Side-chain swaps in a minibinder against a Bacillota nuclease domain

The starting design is a 91-residue helical minibinder that rests its fourth helix against the target, with help from its third helix and the loop between them. The target is a Phage-Barnase-EndoU-ColicinE5/D-RelE like nuclease 2 domain-containing protein from Bacillota, possibly just one domain of it.

Target sequence: MFIPKRNDNNRPYLWVTKNPLDTEVALTVETYESHIIGDHQNDLSRELVLPYVKGVIEQPRFIYCDKDYEKNKRVRYTDQVYLEQFGKIQNLVIIVDTDRYPNEIVTWMVKSNTKQEIIKGKGGLIYDSRAKDNK

Starting binder sequence: SPGGPPTPEDRAEARIIARLHDRFERRVRESGKADMGLLKEIIERLLHQLGPEYEENLEQVYREARSGEMPPYGVVRILRAMLEQLQREVQ

Predicted starting complex, target first:
Amino acid sequence: MFIPKRNDNNRPYLWVTKNPLDTEVALTVETYESHIIGDHQNDLSRELVLPYVKGVIEQPRFIYCDKDYEKNKRVRYTDQVYLEQFGKIQNLVIIVDTDRYPNEIVTWMVKSNTKQEIIKGKGGLIYDSRAKDNK
Amino acid sequence: SPGGPPTPEDRAEARIIARLHDRFERRVRESGKADMGLLKEIIERLLHQLGPEYEENLEQVYREARSGEMPPYGVVRILRAMLEQLQREVQ
Repeated sequence: MFIPKRNDNNRPYLWVTKNPLDTEVALTVETYESHIIGDHQNDLSRELVLPYVKGVIEQPRFIYCDKDYEKNKRVRYTDQVYLEQFGKIQNLVIIVDTDRYPNEIVTWMVKSNTKQEIIKGKGGLIYDSRAKDNK
Repeated sequence: SPGGPPTPEDRAEARIIARLHDRFERRVRESGKADMGLLKEIIERLLHQLGPEYEENLEQVYREARSGEMPPYGVVRILRAMLEQLQREVQ
């Protein structure tokens, strides 16, 4: 972790890390408690992918503009992860607001079938792990 | 191995796969590239140990690593998760 857990004047972080563009991204305690645990207790996939979230922020396959990009400069980080509980490779999509420093994770989703279509349909690609010239 | 309680041979095979995975990850870290020979061996051993229901997942990993669609760090993460599953199953 680049920045240790702060004594928080506003928002305590569970962790802060850096994406491949050297931009800081944080998971706040509030996001974890309200959106990962609190609002989605019947959706085990969100909890099951928690160990992969930091790694996908640090080394995503793609970062692209969300459809709500004009609000909060929202983006999506994505990569594939394996979930033993499903016996299958799944698509992890992490929603991040980039209008603040550090950027803040809003939520994440686990999807089984949309990776190729997400890439084709977004148009606003920010980072491609396959590319040499993302900067 | 399917069909019974784990054996000492199953645990030994899991340790071999773990060492191959460590070497694979190290080469990714050092070179930025997936060593496709190591990858193939890890996948074949994992498939043998985990069983045929994992063939589609493992073929996807191999195919996408070879084509470059899956970044090498993504390959490391997926294989680690499958190895951890195997390690739990053979304890």

Every structure and binding outcome described here is a computational prediction, not a measurement.

The binder's fourth helix lies across the target's strand from Asp79 to Tyr82 and reaches its Glu84. The third helix hydrogen-bonds to the backbone of target Gly87 and Ile89, and the loop sits by target Arg61 and Ser129. Each trial makes one swap in the binder and is compared with the reference, the best design so far.

The first trial is Ile78Val, in the fourth helix, where the isoleucine packs against target Gln80, Val81 and Ile89. Carrying Ile78Val, the binder is predicted to be greatly impaired in binding relative to the reference. No reliable pose emerges, so new contacts cannot be read. Valine is one carbon shorter and may leave this patch underfilled.

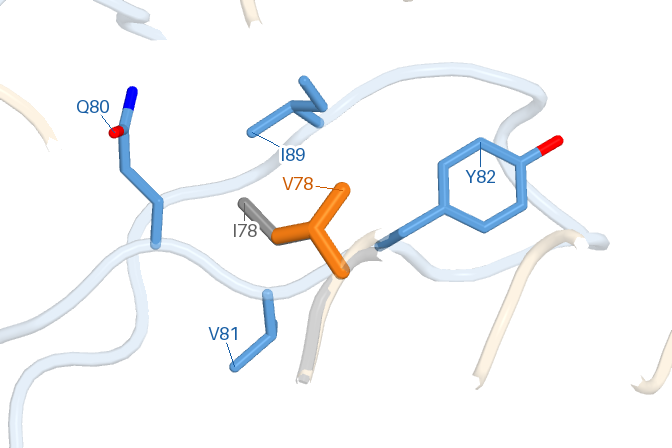
Ile78Val with target Gln80, Val81, Tyr82 and Ile89, showing the old side chain in gray, the new one in orange and target residues in blue. Dashes in these pictures mark polar contacts in a single prediction; the discussion ignores those that don't recur across predictions.

Gly68Pro changes a loop residue that only grazes target Arg130. For Gly68Pro, predicted binding is much lower, and the binder's placement is uncertain. Glycine allows backbone angles that proline forbids, so the loop may need a shape that proline cannot adopt.

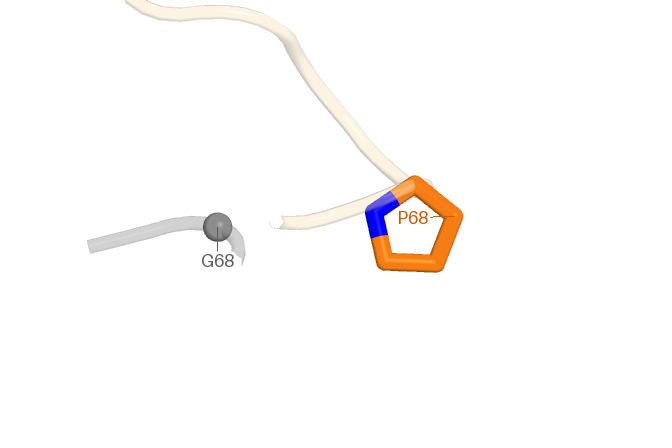
Gly68Pro laid onto the earlier design's pose, with no target residue near enough to draw.

Next comes Arg77Lys, in the fourth helix. The arginine touches target Val56, hydrogen-bonds to the Gln59 backbone and forms a salt bridge with Asp79. Basically, Arg77Lys pushes predicted binding downward. Lysine keeps only the salt bridge, which suggests that charge is not enough: arginine's broad guanidinium group can reach several partners at once.

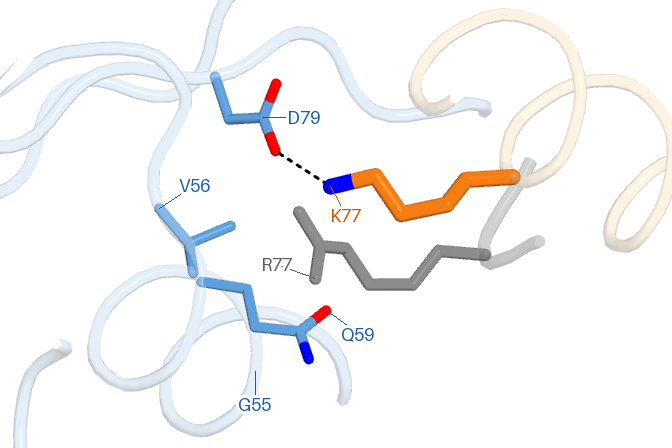
Arg77Lys with target Gly55, Val56, Gln59 and Asp79.

Glu69Lys reverses a charge in the loop, at a residue whose backbone hydrogen-bonds to target Arg61. With Glu69Lys, modelled binding comes out far weaker than for the reference. The prediction settles on no trustworthy pose. A positive side chain is plausibly unwelcome so near the target's Arg61 and Arg130.

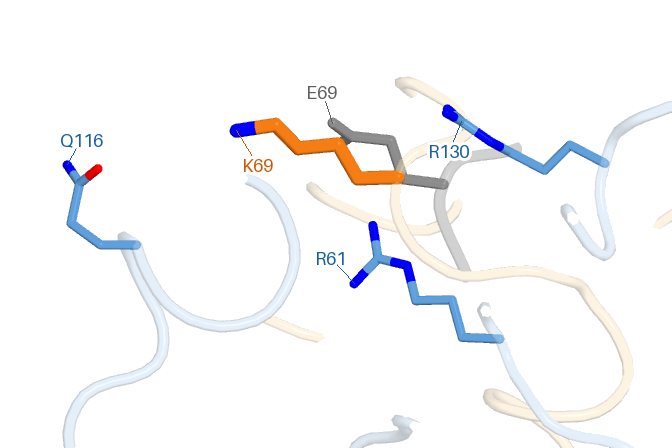
Glu69Lys with target Arg61, Gln116 and Arg130.

Pro71Met replaces a loop proline that rests on target Arg61 and Ser129. Carrying Pro71Met, the binder is predicted to bind better than the reference. Methionine lies against target Ser129 and Arg130. New hydrogen bonds join binder Gly68 to target Arg130, binder Tyr73 to the target's Pro60 backbone, and binder Glu64 to target Gln80, though Glu64 loses its salt bridge to Arg61. A more flexible residue may let the loop settle better. This design becomes the reference.

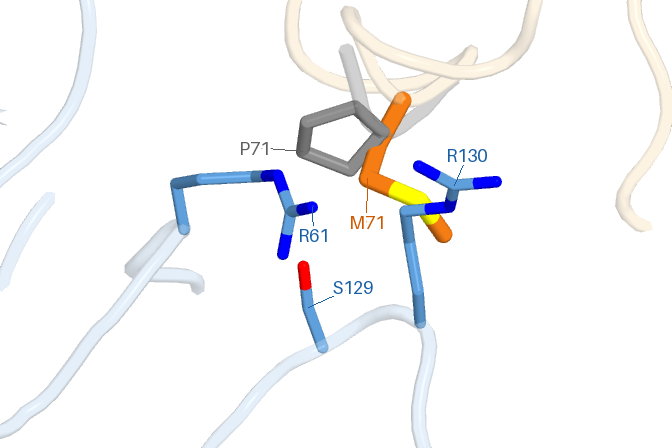
Pro71Met with target Arg61, Ser129 and Arg130.

Tyr73Leu falls at the start of the fourth helix, where the tyrosine now packs on target Gln59 and Ser129 and hydrogen-bonds to Ser129 and the Pro60 backbone. For Tyr73Leu, computed binding is lower. Leucine merely brushes Gln59, and binder Arg77 loses a hydrogen bond to the target's Gly55 backbone. Leucine probably lacks the reach, flat ring and hydroxyl that suit this polar surface.

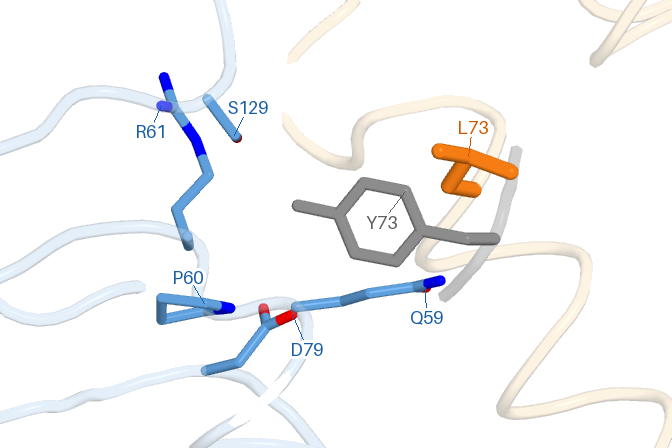
Tyr73Leu with target Gln59, Pro60, Arg61, Asp79 and Ser129.

Tyr54His, in the third helix, alters a residue in only glancing contact with target Tyr82. Basically, Tyr54His pushes predicted binding upward. The histidine's contact is just as light, so the contacts do not explain the gain. The swap joins Pro71Met in the reference.

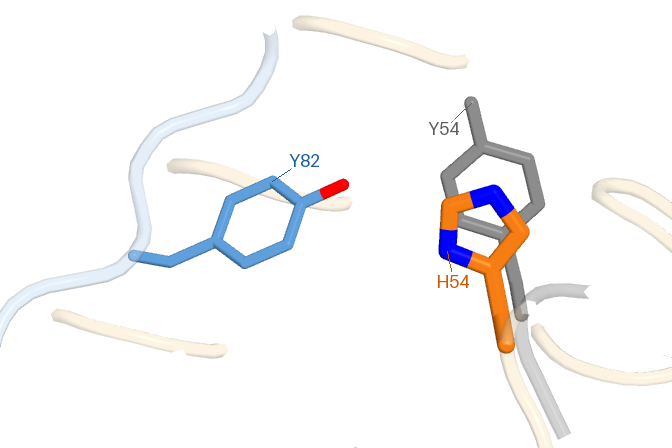
Tyr54His with target Tyr82.

Glu64Arg reverses the charge of a third-helix residue that hydrogen-bonds to target Gln80. With Glu64Arg, predicted binding comes out weaker than for the reference. Arginine keeps that bond and reaches target Ile118, while binder Gln60 and Arg63 pick up contacts with target Gln116. Added contacts need not mean a better design, and a positive charge near target Arg61 and Arg130 may outweigh them.

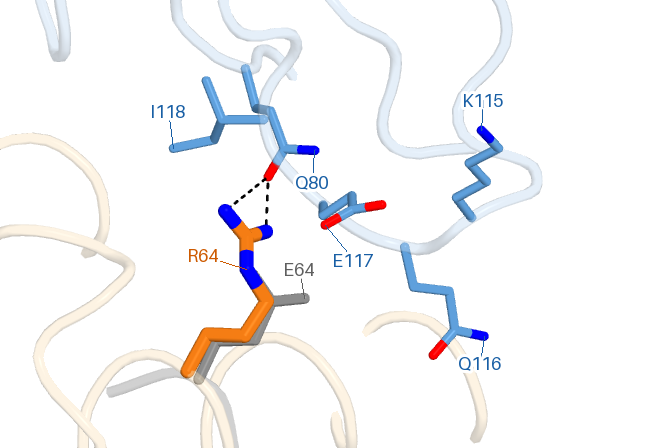
Glu64Arg with target Gln80, Lys115, Gln116, Glu117 and Ile118.

Ile43Ala trims a second-helix residue that has no lasting contact with the target. Carrying Ile43Ala, the binder is essentially unchanged in predicted binding. Alanine also stays clear of the target, although binder His54 now leans on target Tyr82. The position seems too remote to matter much, and the reference keeps its isoleucine.

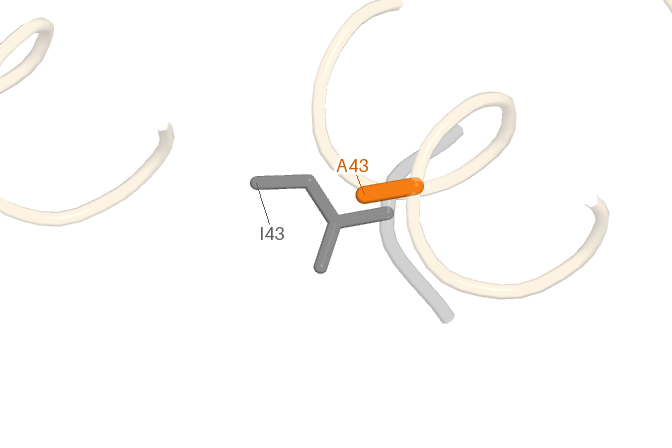
Ile43Ala, with no target residue near enough to draw.

Glu69Lys is now tried in a reference containing Met71 and His54, where the glutamate only skims target Arg61, Gln116 and Arg130. For Glu69Lys, modelled binding is lower, though the drop is smaller than before. The lysine's backbone hydrogen-bonds to target Arg61, and binder His54 bonds to target Tyr82. Both results fit the idea that this arginine-rich patch disfavors added positive charge.

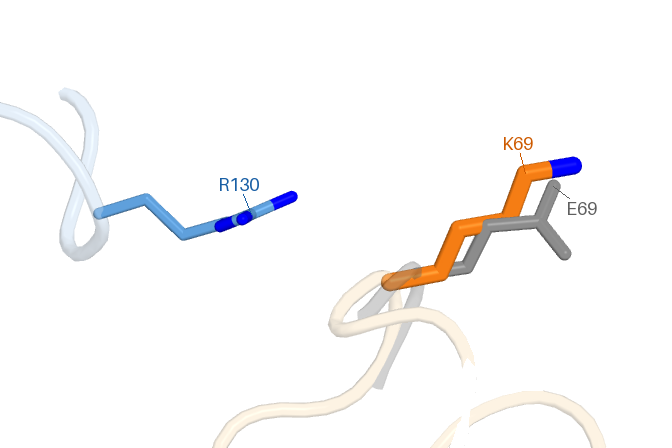
Glu69Lys with target Arg130.

Asn57Glu changes the third-helix residue that hydrogen-bonds to the backbone of target Gly87 and Ile89 and packs on Ile89. Basically, Asn57Glu moves predicted binding neither up nor down. Glutamate gives up the backbone bonds, but packs on target Lys88 and Ile89 and forms a salt bridge with Lys88. The exchange appears even, and the reference keeps Asn57.

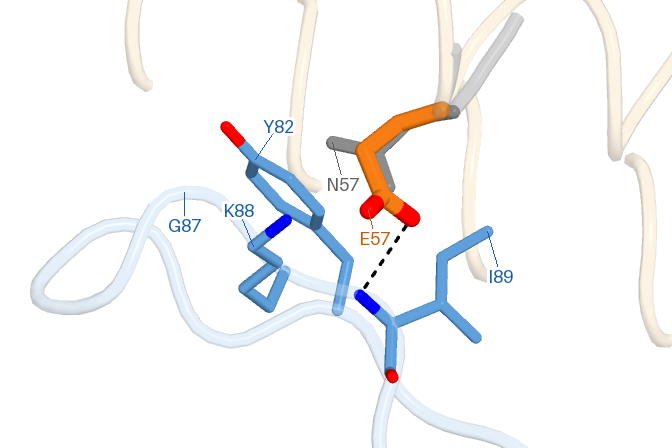
Asn57Glu with target Tyr82, Gly87, Lys88 and Ile89.

Arg77Trp returns to the binder arginine, which here bonds to the backbone of target Gly55 and Gln59 and pairs with Asp79. With Arg77Trp, computed binding comes out weaker than for the reference. Tryptophan rests on target Tyr52 and makes none of those polar links. Taken with the lysine result, this suggests that the site wants charge and backbone hydrogen bonding together.

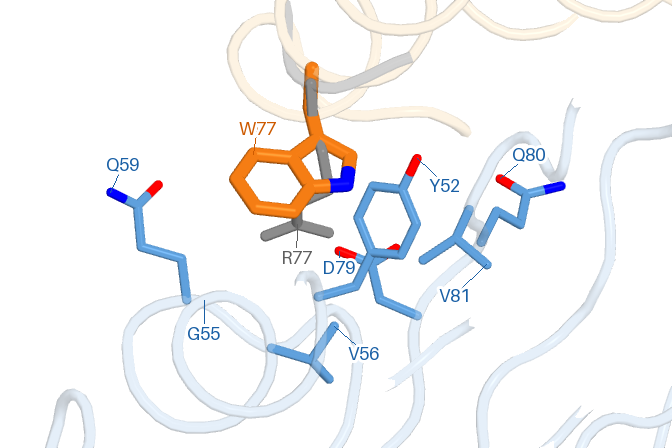
Arg77Trp with target Tyr52, Gly55, Val56, Gln59, Asp79, Gln80 and Val81.

Pro72Asn replaces the loop proline just before the fourth helix, which has only a faint contact with target Asp133. Carrying Pro72Asn, the binder is improved in predicted binding over the reference. The pose shifts, and asparagine packs on target Arg61 while hydrogen-bonding to Asp79 and Ser129. Binder Gln60 gains target Gln80 and Ile89, while binder Met71 leaves target Ser129 and Arg130. A short amide that both donates and accepts hydrogen bonds seems well suited to this polar site. The swap is carried into the reference.

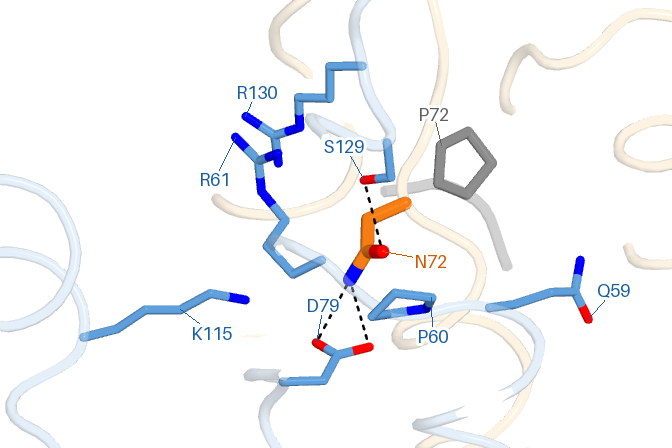
Pro72Asn, with the old binder laid onto the new pose, beside target Gln59, Pro60, Arg61, Asp79, Lys115, Ser129 and Arg130.

Met82Trp enlarges a fourth-helix residue that lies against the target's Tyr82. For Met82Trp, predicted binding is much lower. Tryptophan hydrogen-bonds to that tyrosine and packs on both it and target Ile89, but binder His54 loses target Tyr82, and binder Ile78 loses target Ile89. The rigid, bulky ring probably crowds out neighbors that a pliable methionine accommodates.

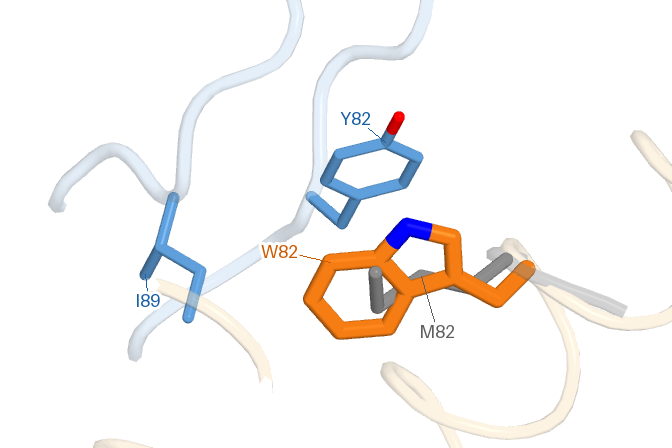
Met82Trp with target Tyr82 and Ile89.

Asn72Gln lengthens the binder amide that touches target Arg61 and bonds to Asp79 and Ser129. Basically, Asn72Gln pushes modelled binding sharply downward. Glutamine finds no stable partner, and binder Gln60 lets go of target Gln80 and Ile89, although some earlier hydrogen bonds return nearby. Since the amide is the same, the extra methylene likely puts it out of register.

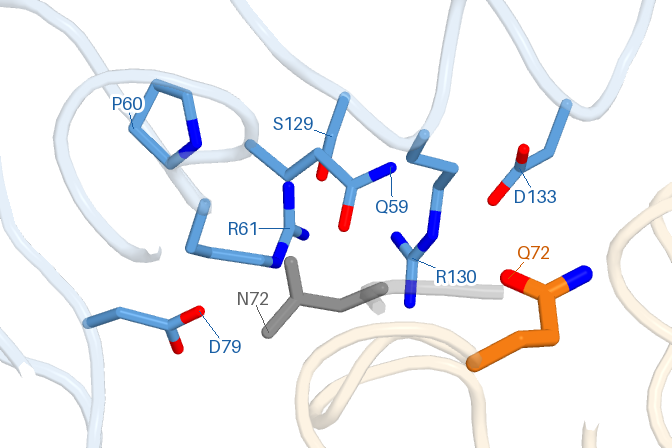
Asn72Gln with target Gln59, Pro60, Arg61, Asp79, Ser129, Arg130 and Asp133.

Tyr73Arg replaces the binder tyrosine, which in this reference packs on target Gln59 alone. With Tyr73Arg, predicted binding comes out far weaker than for the reference. Arginine packs on Gln59 and hydrogen-bonds to it, but the pose moves, and binder His54 and Gln60 lose contacts. As leucine also does worse, the aromatic ring may help seat the helix.

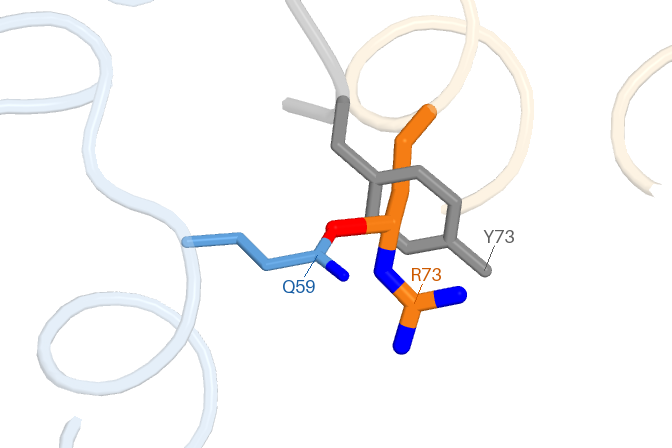
Tyr73Arg with target Gln59.

Ser67Phe puts a large ring at a loop position that scarcely meets target Arg130. Carrying Ser67Phe, the binder is expected to bind about as well as the reference. Phenylalanine makes no more of that contact, though binder Glu69 gains a backbone hydrogen bond with Arg130. The ring apparently finds little to pack against, and the reference keeps its serine.

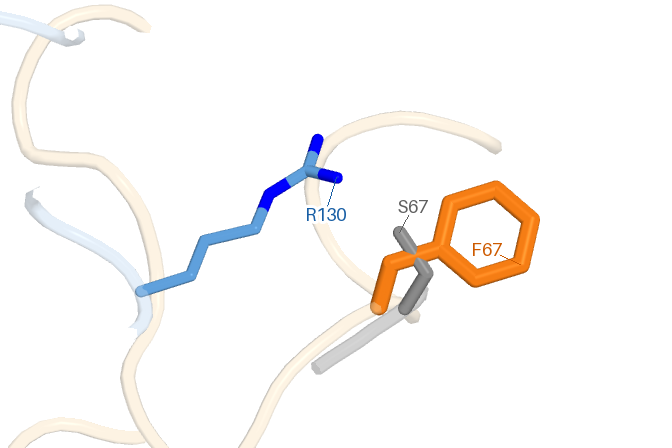
Ser67Phe with target Arg130.

Glu64Gln removes the charge from a binder residue that now forms salt bridges with target Arg61 and Arg130, plus a backbone hydrogen bond to Arg130. For Glu64Gln, predicted binding is steady. Glutamine bonds to target Gln80 instead, and binder Glu69 takes up a salt bridge with Arg130, perhaps compensating. This position seems to tolerate a neutral amide better than a positive charge. The reference keeps Glu64.

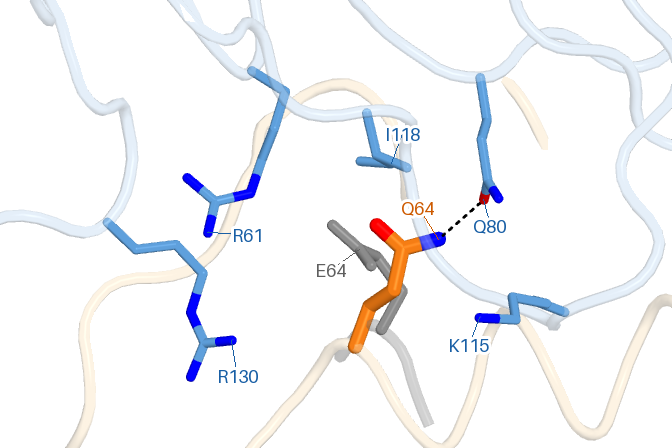
Glu64Gln with target Arg61, Gln80, Lys115, Ile118 and Arg130.

The best design overall carries Tyr54His, Pro71Met and Pro72Asn. It is predicted to bind far better than the start, and its interface is modelled with confidence.

Final binder sequence: SPGGPPTPEDRAEARIIARLHDRFERRVRESGKADMGLLKEIIERLLHQLGPEHEENLEQVYREARSGEMMNYGVVRILRAMLEQLQREVQ

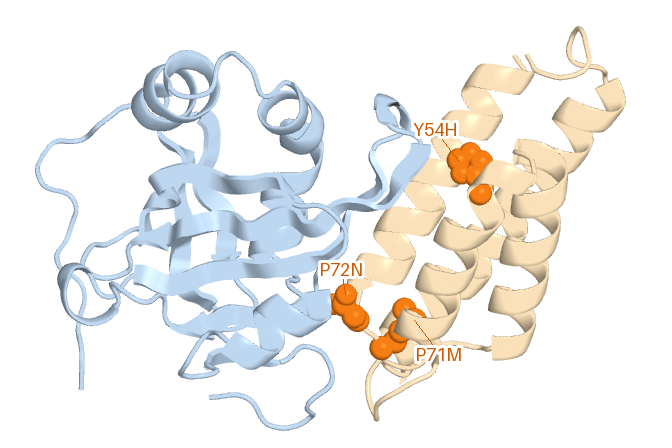
The whole final complex, with the target pale blue, the binder pale orange and the side chains that differ from the start as orange spheres.

For this target, the predictions favor a closely fitted hydrophobic center, with binder Ile78 on target Gln80, Val81 and Ile89, and binder Met82 on target Tyr82. Beside it they favor binder Arg77, joining target Asp79 to the Gly55 and Gln59 backbone, a short amide at binder position 72 for target Asp79 and Ser129, and binder Tyr73 against target Gln59.

Around these, binder position 57 accepts asparagine for the target's backbone or glutamate for its Lys88, and position 64 accepts glutamate or glutamine. Histidine is preferred to tyrosine at binder position 54, where it ends up on target Tyr82 and Gly87. Methionine is preferred to proline at 71, though it is binder Met70 that finally packs on target Arg130. Binder Gln60, Ala81, Gln85 and Arg88 also support the interface, but their alternatives are untested.

The predictions disfavor shrinking binder position 78, adding a bulky ring at 82, lengthening the amide at 72, replacing Arg77 or Tyr73 with the residues tried, putting proline at 68, and placing positive charge at 64 or 69, near the target's arginines.